Student: The target is a DUF1573 domain-containing protein from Bacteroidota: MNKWKLFALITLGTCLLASCDIRKHDQQANIGPQPATPVIKDSTTANIIDTTYNFGKATDGEIVEYNFRFTNSGKNPLIIIKATASCGCTIPEKPEQPILPGDTGYIKVKFDTQHRVGNAHKTITVISNANPAFPELSLTGEVIKKD

The starting minibinder is: DPLFAKIESVFDEFTENFDRAVEEGDEEFFLRNLKNFREDSEELMRQYGASRRMRMLVAELVRSSYLFGMYQLAEKRRQ

In silico complex, binder last:
């Protein structure tokens, strides 16, 4: 087992012991049912072309860009409701117009590498009327020091 | 839990960079990566509406990682 998984398990253990009596309060006060999928009466299917992009190496301060491709393979317009990233350094841009049946859409992603030297793994969550839902998208690579 | 999975992903990225920082004896790199983990996790918790339990877990990970990282960096300098 990786030492970090053991470290995380130890930390979780202490937190679980501390939270044993408050679990009901947190559930009741802060978290209802799973976040509701926005209700769009007519779902469609999406064929996801790209799920992971490995940018290799980028120099600290570069902007890494990639367009994640998908097609609407169903019979109804595909609507991208929301796209969110794992950090503020990564900005997804969703199409604002429906993707008509047979058409290709893109999630454009920009990753600002400034102050992010080291290994990078950035994830993007896409909410849409597709069923099954979009898989998580990811950018991976290494940011190297300038000089 | 989608929030937990995302926090775990951000922490995994941090731990890879933590190991590199200790190997190189680079305290500034360690502190930068810890700051990035804290800020990324705070943004995720805001976006998803984290429970108090999740906020406490992340705070403890940040504190424990700081103490462990500084200890390891001090040991590296002793060598």
């Amino acid at each position: 087992m990786n030492k970090w998984k053991l470290f995380a398990l130890i930390t979780l253990g202490t937190c679980l012991l501390a939270s044993c009596d408050i679990r009901k309060h947190d559930q009741q006060a802060n978290i209802g049912p799973q976040p509701a999928t926005p209700v769009i009466k007519d779902s469609t299917t999406a064929n996801i072309i790209d799920t992971t992009y490995n940018f290799g190496k980028a120099t600290d301060g570069e902007i890494v860009e990639y367009n994640f491709r998908f097609t609407n393979s169903g019979k109804n317009p595909l609507i991208i409701i929301k796209a969110t990233a794992s950090c503020g350094c990564t900005i997804p841009e969703k199409p604002e117009q429906p993707i008509l049946p047979g058409d290709t859409g893109y999630i454009k992603v920009k990753f600002d590498t400034q102050h992010r030297v080291g290994n990078a793994h950035k994830t993007i969550t896409v909410i849409s009327n597709a069923n099954p839902a979009f898989p998580e998208l990811s950018l991976t690579g290494e940011v190297i020091k300038k000089d | 839990d989608p929030l937990f999975a995302k926090i775990e992903s951000v922490f995994d990225e941090f731990t890879e960079n933590f190991d590199r920082a200790v190997e190189e004896g680079d305290e500034e790199f360690f502190l930068r990566n810890l700051k990035n983990f804290r800020e990324d996790s705070e943004e995720l918790m805001r976006q998803y509406g984290a429970s108090r339990r999740m906020r406490m877990l992340v705070a403890e990970l940040v504190r424990s990682s700081y103490l462990f990282g500084m200890y390891q960096l001090a040991e590296k300098r002793r060598q």

Every structure and effect on binding here comes from computation, not experiment.

Is D19S+N36W predicted to make the binder stick better?

Tutor: No, predicted binding is far worse. In the binder, D19 on helix 1 forms a salt bridge with target K3, while N36 on helix 2 hydrogen-bonds to the target's H115 backbone and rests against R116. The candidate has no reliable placement. Tryptophan may be too bulky there, but neither swap is tested alone.

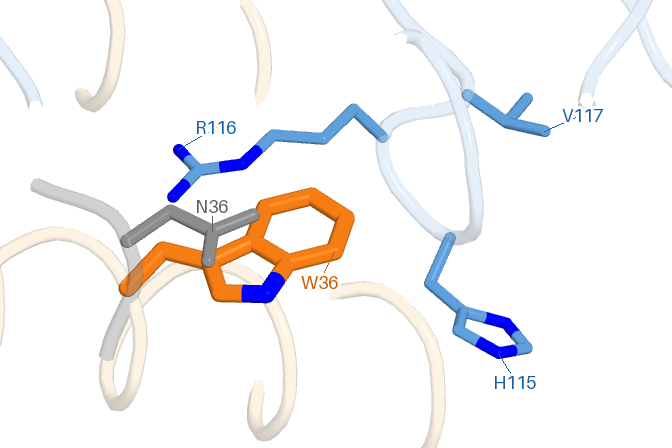
Binder N36W, with the old side chain gray, the new one orange, and target H115, R116 and V117 blue. These views use one predicted model apiece and draw its polar contacts as dashes; the discussion ignores those that don't recur across predictions.

Student: Would N17R be preferred over the starting design?

Tutor: No, the starting design is expected to bind far better. N17 on helix 1 fits against target G118 and N119 and hydrogen-bonds to the latter's backbone. With arginine, no convincing complex emerges, perhaps because so close an approach needs a short side chain.

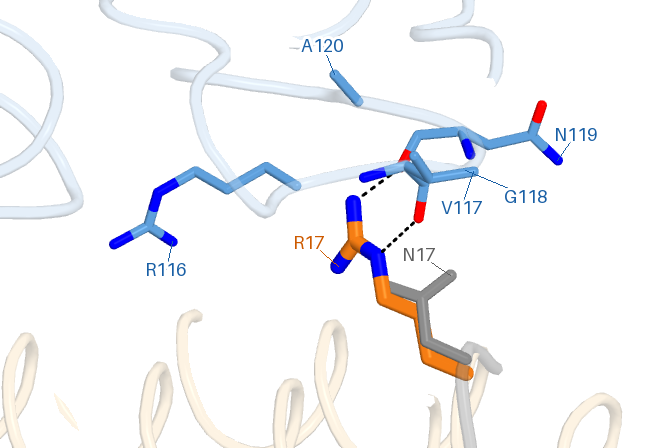
Binder N17R beside target G118, N119 and A120.

Student: Would dropping S41A mean missing a better binder?

Tutor: Yes, it is predicted to bind better, and it becomes the working design. Neither serine nor alanine at this helix 2 position steadily touches the target, so contacts don't explain the gain. Alanine's preference for helices may help.

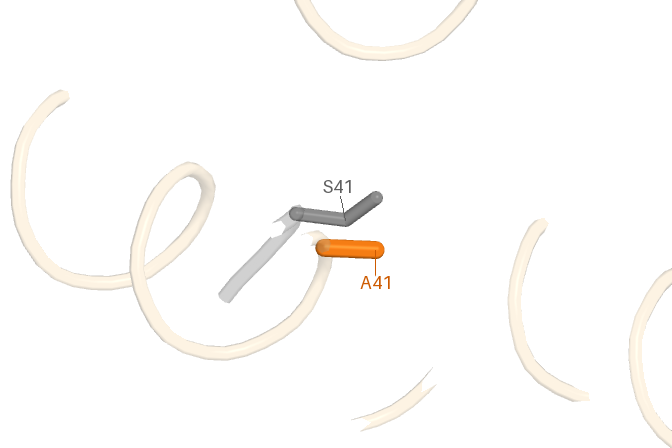
Binder S41A, with no target residue close enough to draw.

Student: After E8D+D40N, does binding go down?

Tutor: Yes, predicted binding drops steeply. E8 on helix 1 pairs with target K5, and D40 on helix 2 pairs with target R116 while touching C87. The candidate cannot be placed with confidence. Shortening one acid and neutralizing the other could weaken both salt bridges.

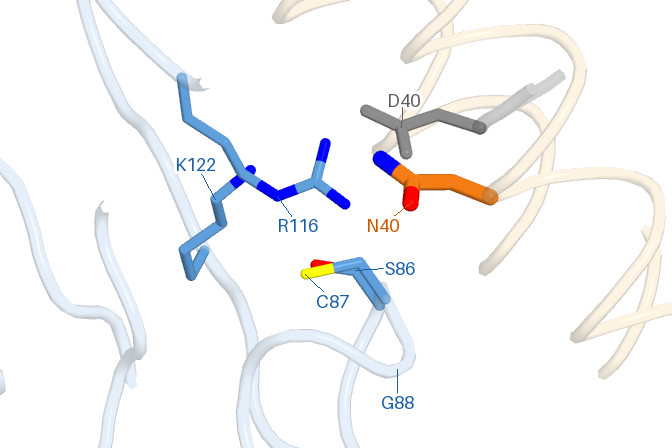
Binder D40N near target C87, R116 and K122.

Student: How does A5R alter the interaction?

Tutor: The modelled interaction is about as strong as before. The binder shifts, but neither residue at this helix 1 position holds a target contact. The working design stays.

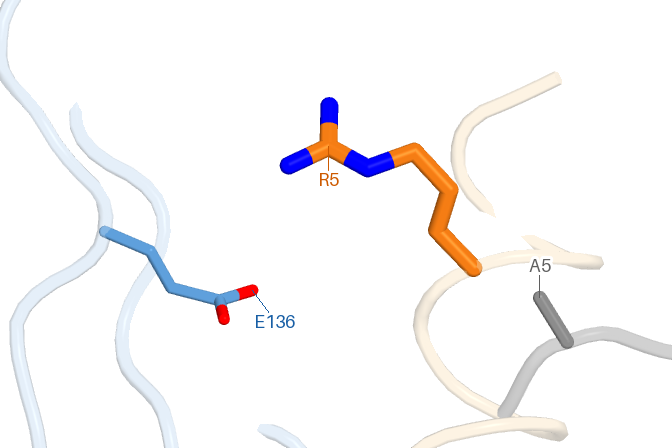
Binder A5R near target E136.

Student: Does F18Y+N36H gain or lose affinity?

Tutor: It loses a great deal of predicted affinity. Y18 on helix 1 still leans on target W4, and H36 keeps the target's H115 backbone bond and R116 contact. The binder moves, and its E13 gains target H121. These contacts leave the loss unexplained.

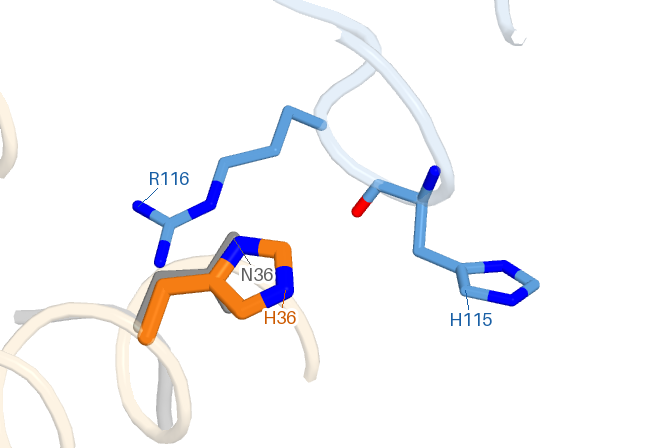
Binder N36H beside target H115 and R116.

Student: Does F29N+S65N make the binder stick better?

Tutor: No, computed binding stays roughly where it was. On helix 2, N29 keeps phenylalanine's contact with target V117 but loses G118. On helix 3, position 65 goes from no steady contact to grazing target K3. As the binder shifts, its T15 and F18 gain target K3, while its E13 and N17 stop packing against target A120 and N119. These changes may cancel out.

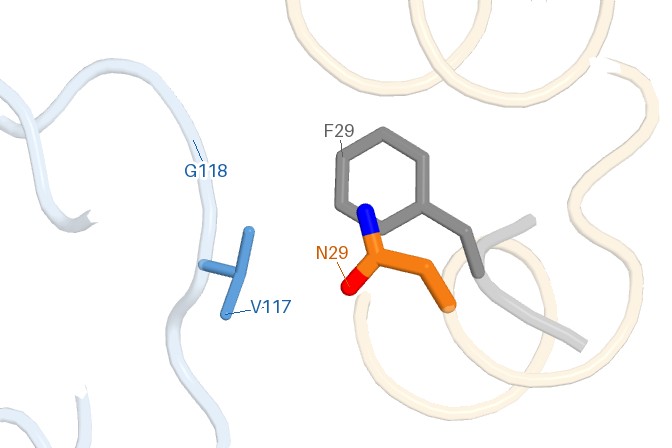
Binder F29N beside target V117 and G118.

Student: Would K6Y+D40E be preferred over the working design?

Tutor: No, the working design is predicted to bind far better. On helix 1, Y6 keeps lysine's hydrogen bond to target T125, adds bonds to T84 and touches A85, S86 and T123. E40 retains target C87 and R116 and adds a salt bridge to K122. However, the binder shifts, separating its F29 from target V117 and its L44 from target S86. The new contacts may come at the expense of overall fit.

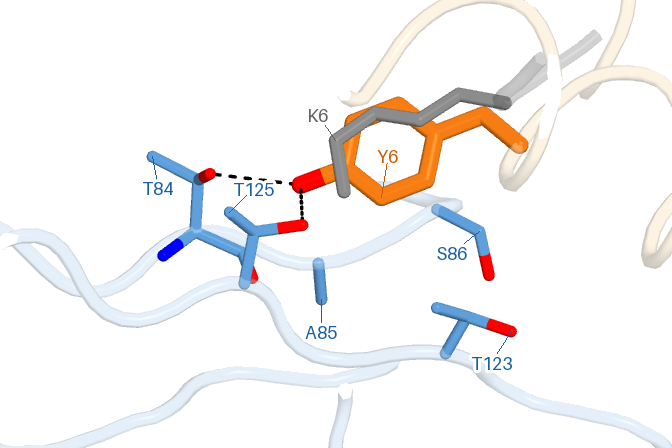
Binder K6Y among target T84, A85, S86, T123 and T125.

Student: Would dropping S9N+D40N mean missing a better binder?

Tutor: No, drop it; expected binding declines sharply. S9 on helix 1 only brushes target H121 and T123, whereas D40 pairs with target R116. Both candidates containing D40N lack a reliable placement, which suggests the charge matters without isolating it.

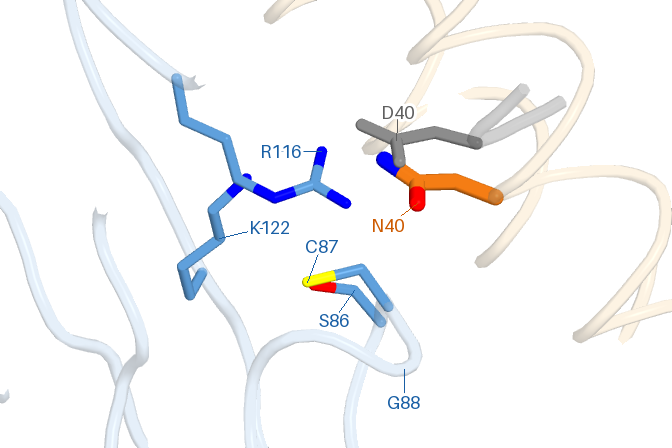
Binder D40N with target S86, C87 and R116.

Student: After E8Q+E13L+N17T+N36D, does binding go down?

Tutor: Yes, predicted binding falls a long way, with no dependable complex. Binder E8 and E13, on helix 1, give up the charges that pair with target K5 and K122. Binder E13, N17 and N36 also normally bond to the target backbone at H121, N119 and H115. Any of these disruptions could contribute.

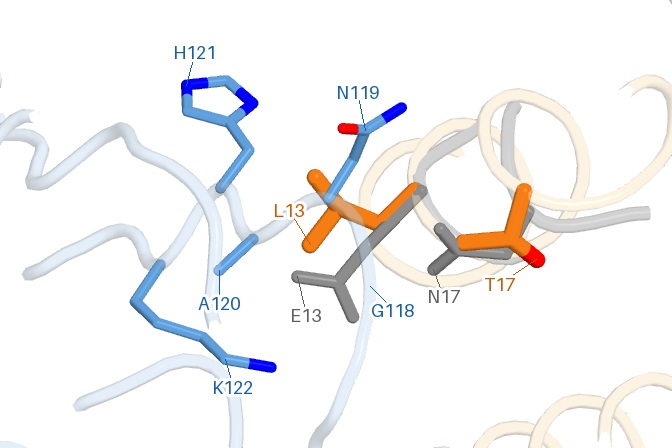
Binder E13L+N17T laid onto the working design's pose, beside target G118 through K122.

Student: How does L57F alter the interaction?

Tutor: Its computed strength is essentially unaltered. L57 on helix 3 touches target L12, and phenylalanine also reaches T11 and C15. The wider contact brings no clear benefit, so leucine stays.

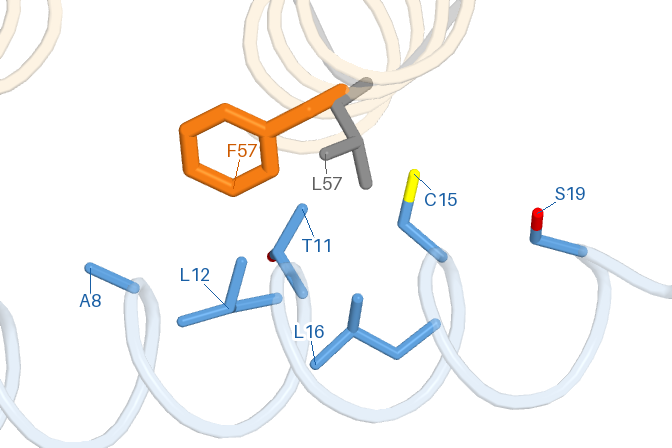
Binder L57F near target T11, L12 and C15.

Student: Does E8K+S9F+D12S+L44Y gain or lose affinity?

Tutor: It loses heavily in predicted affinity and cannot be placed reliably. E8 and D12 on helix 1 both pair with target K5, and the swaps reverse one charge and remove the other. Large rings might also crowd the places where binder S9 grazes target H121 and T123, and where L44 on helix 2 meets target S86.

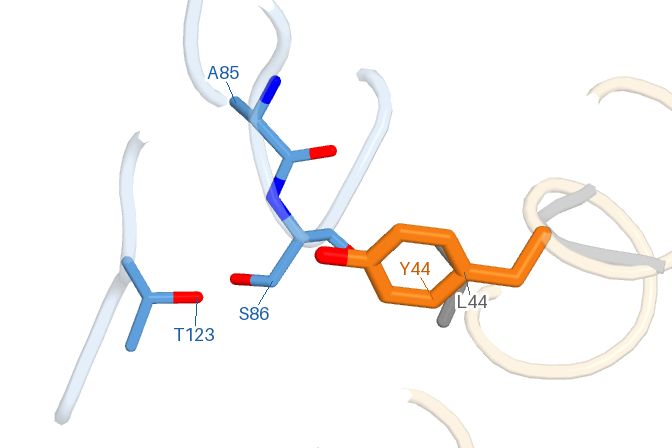
Binder L44Y laid onto the working design's pose, near target A85, S86 and T123.

Student: Does R53S make the binder stick better?

Tutor: No, it makes modelled binding worse. R53 on helix 3 skims target C15 and S19, while serine skims C15 and I22. Binder V10 also gains target S86. These small changes don't account for the decline.

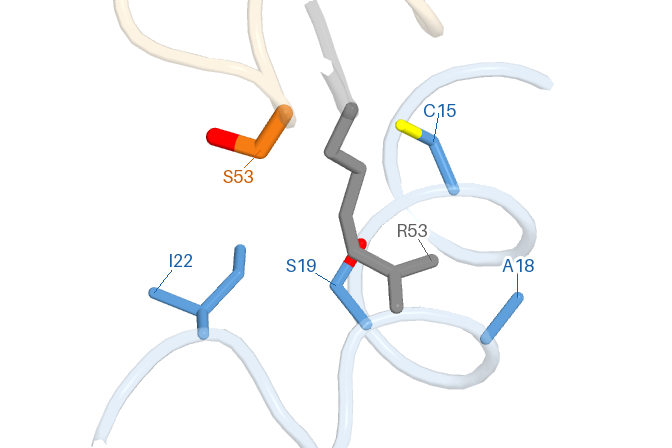
Binder R53S near target C15, S19 and I22.

Student: Would D19S+R20Q+F29M+N33P be preferred over the working design?

Tutor: No, the working design is expected to bind far better. Its R20 on helix 1 pairs with target E142, and its F29 covers target V117 and G118. Its D19 now only grazes target K3 and W4, as its N33 does V117. The candidate has no trustworthy placement, possibly because the charge at 20 is gone or proline distorts helix 2.

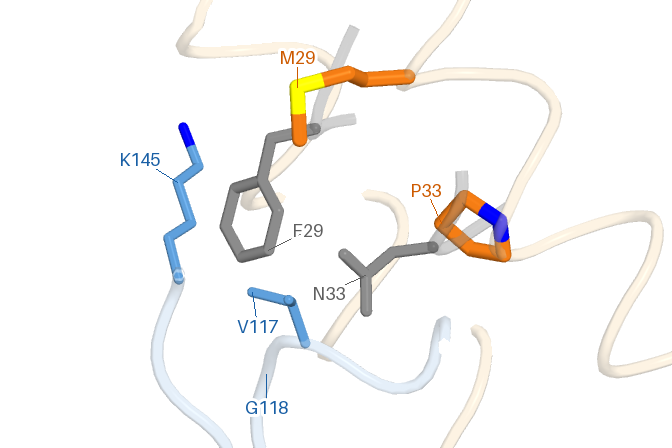
Binder F29M+N33P near target V117, G118 and K145.

Student: Would dropping F18M+D40Y+S51N+R53Q mean missing a better binder?

Tutor: No, predicted binding declines greatly, and the placement is uncertain. The swaps remove the ring against target W4 and put a bulky ring in place of the acid facing target R116. Those seem likely causes, since binder S51, in a loop, has no steady contact, though the lightly touching R53 could matter too.

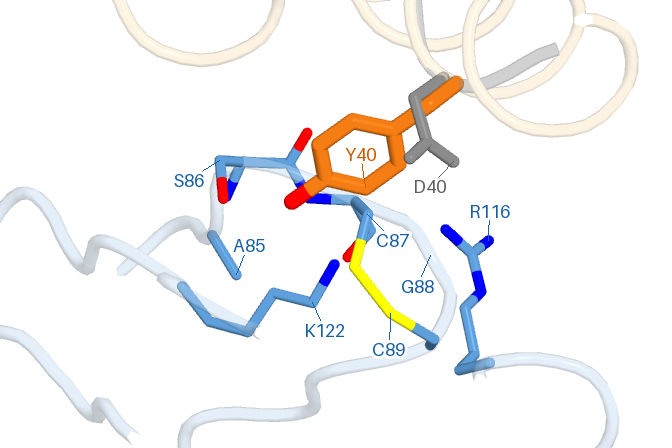
Binder D40Y laid onto the working design's pose, near target C87, R116 and K122.

Student: After N36M+Q47V, does binding go down?

Tutor: Yes, computed binding goes down. M36 still lies against target R116, but its side chain cannot donate the hydrogen bond to the H115 backbone, a plausible cost. Position 47 on helix 2 loses a faint contact with target A85. The binder shifts: its R32 leaves target H115, while its K6, V10 and F68 gain target T84, S86 and F7, respectively.

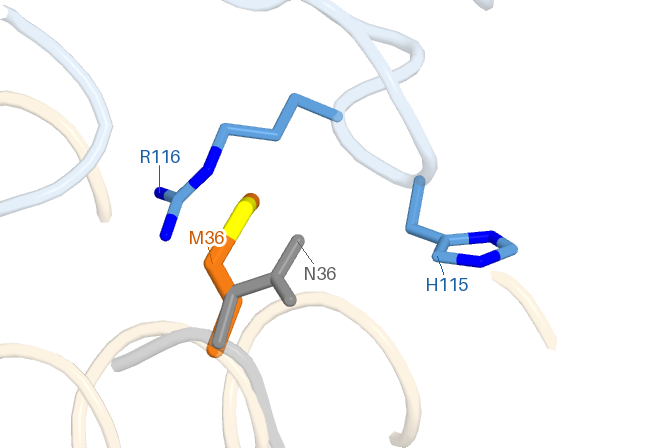
Binder N36M beside target H115 and R116.

Student: How does L57R alter the interaction?

Tutor: Its predicted strength is about the same. Arginine loses the contact with target L12, and the binder resettles with F11 against target L9, T15 against target K5 and D19 bonded to target N2. Together with L57F, this suggests a tolerant position.

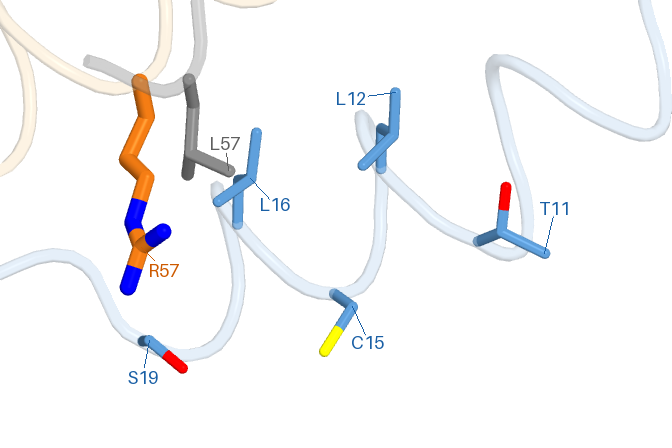
Binder L57R near target T11, L12 and C15.

Student: Does E43H+S64A gain or lose affinity?

Tutor: It gains a great deal of predicted affinity, and both swaps join the working design. Just before the swaps, neither position has a steady contact. H43 on helix 2 now hydrogen-bonds to the target's A85 backbone and nestles against C87 and G88, while A64 on helix 3 meets target F7. Binder Q47 and F68 also gain target T84 and F7. Histidine's polar ring plausibly suits exposed backbone, and alanine a nonpolar face, but their contributions can't be separated.

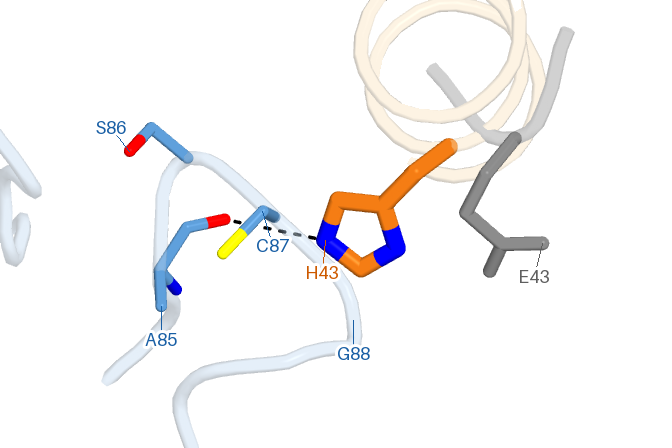
Binder E43H beside target A85, S86, C87 and G88.

Student: Does D1S+A5R+E16S+K35E make the binder stick better?

Tutor: Yes, it improves predicted binding, and all four swaps are kept. At the binder's N-terminus, D1 sits near the like-charged target D26, whereas S1 hydrogen-bonds to it, probably relieving repulsion. Position 16 on helix 1 trades packing against target N119 for a backbone hydrogen bond. Positions 5 and 35, on helices 1 and 2, still have no steady contact. Binder F4, E13 and F14 gain target L12, H121 and W4, while binder F11, D19 and L61 lose contacts with target F7, W4 and T11. No single swap can take the credit, and A5R alone makes little difference.

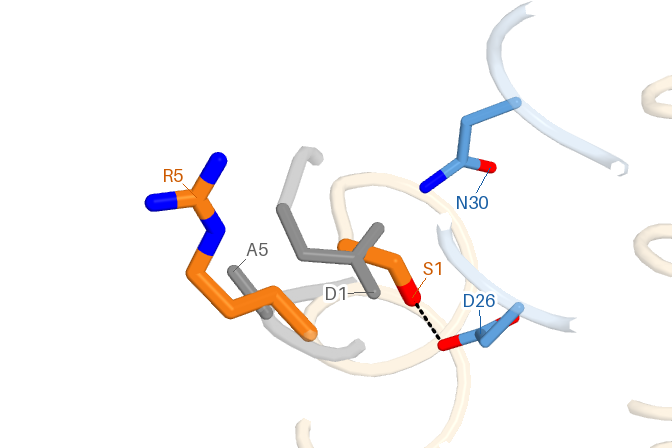
Binder D1S+A5R with target D26 and N30.

Student: Which design is best overall?

Tutor: The one carrying D1S+A5R+E16S+K35E+S41A+E43H+S64A. It has a confidently modelled interface and is predicted to bind far better than the start: SPLFRKIESVFDEFTSNFDRAVEEGDEEFFLRNLENFREDAEHLMRQYGASRRMRMLVAELVRASYLFGMYQLAEKRRQ

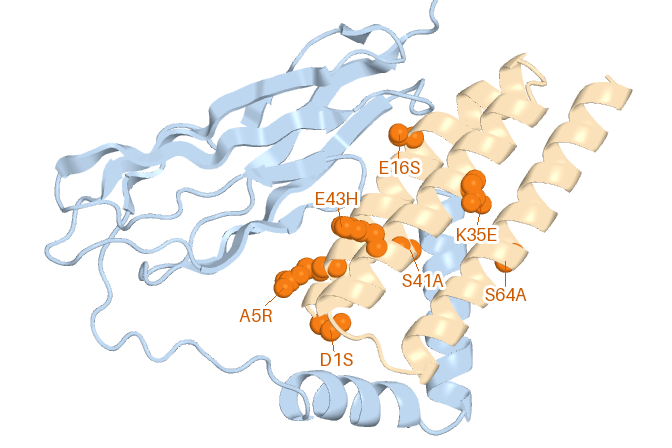
The final complex, with the target pale blue, the binder pale orange and the changed side chains as orange spheres.

Student: What does this target want from a binder?

Tutor: The predictions favor polar side chains that reach the target's backbone: binder E13 to H121, N17 to N119, N36 to H115 and H43 to A85. Around them, binder D40 and E13 supply acids for target R116 and K122, while binder K6 and R20 supply positive charges for target E136 and E142. Binder F11, F14, F18 and F68 provide aromatic packing around target W4. The favored design also has small alanines at 41 and 64, and a neutral serine facing target D26.

The predictions argue against arginine at binder position 17 and serine at 53. Every candidate replacing N36 or D40 also fares worse, though always alongside other swaps, and the same caution applies to disturbing the acids facing target K5 or putting proline in helix 2. Position 57 appears more forgiving. Extra contacts alone do not ensure better predicted binding, so check whether a swap preserves the fit elsewhere.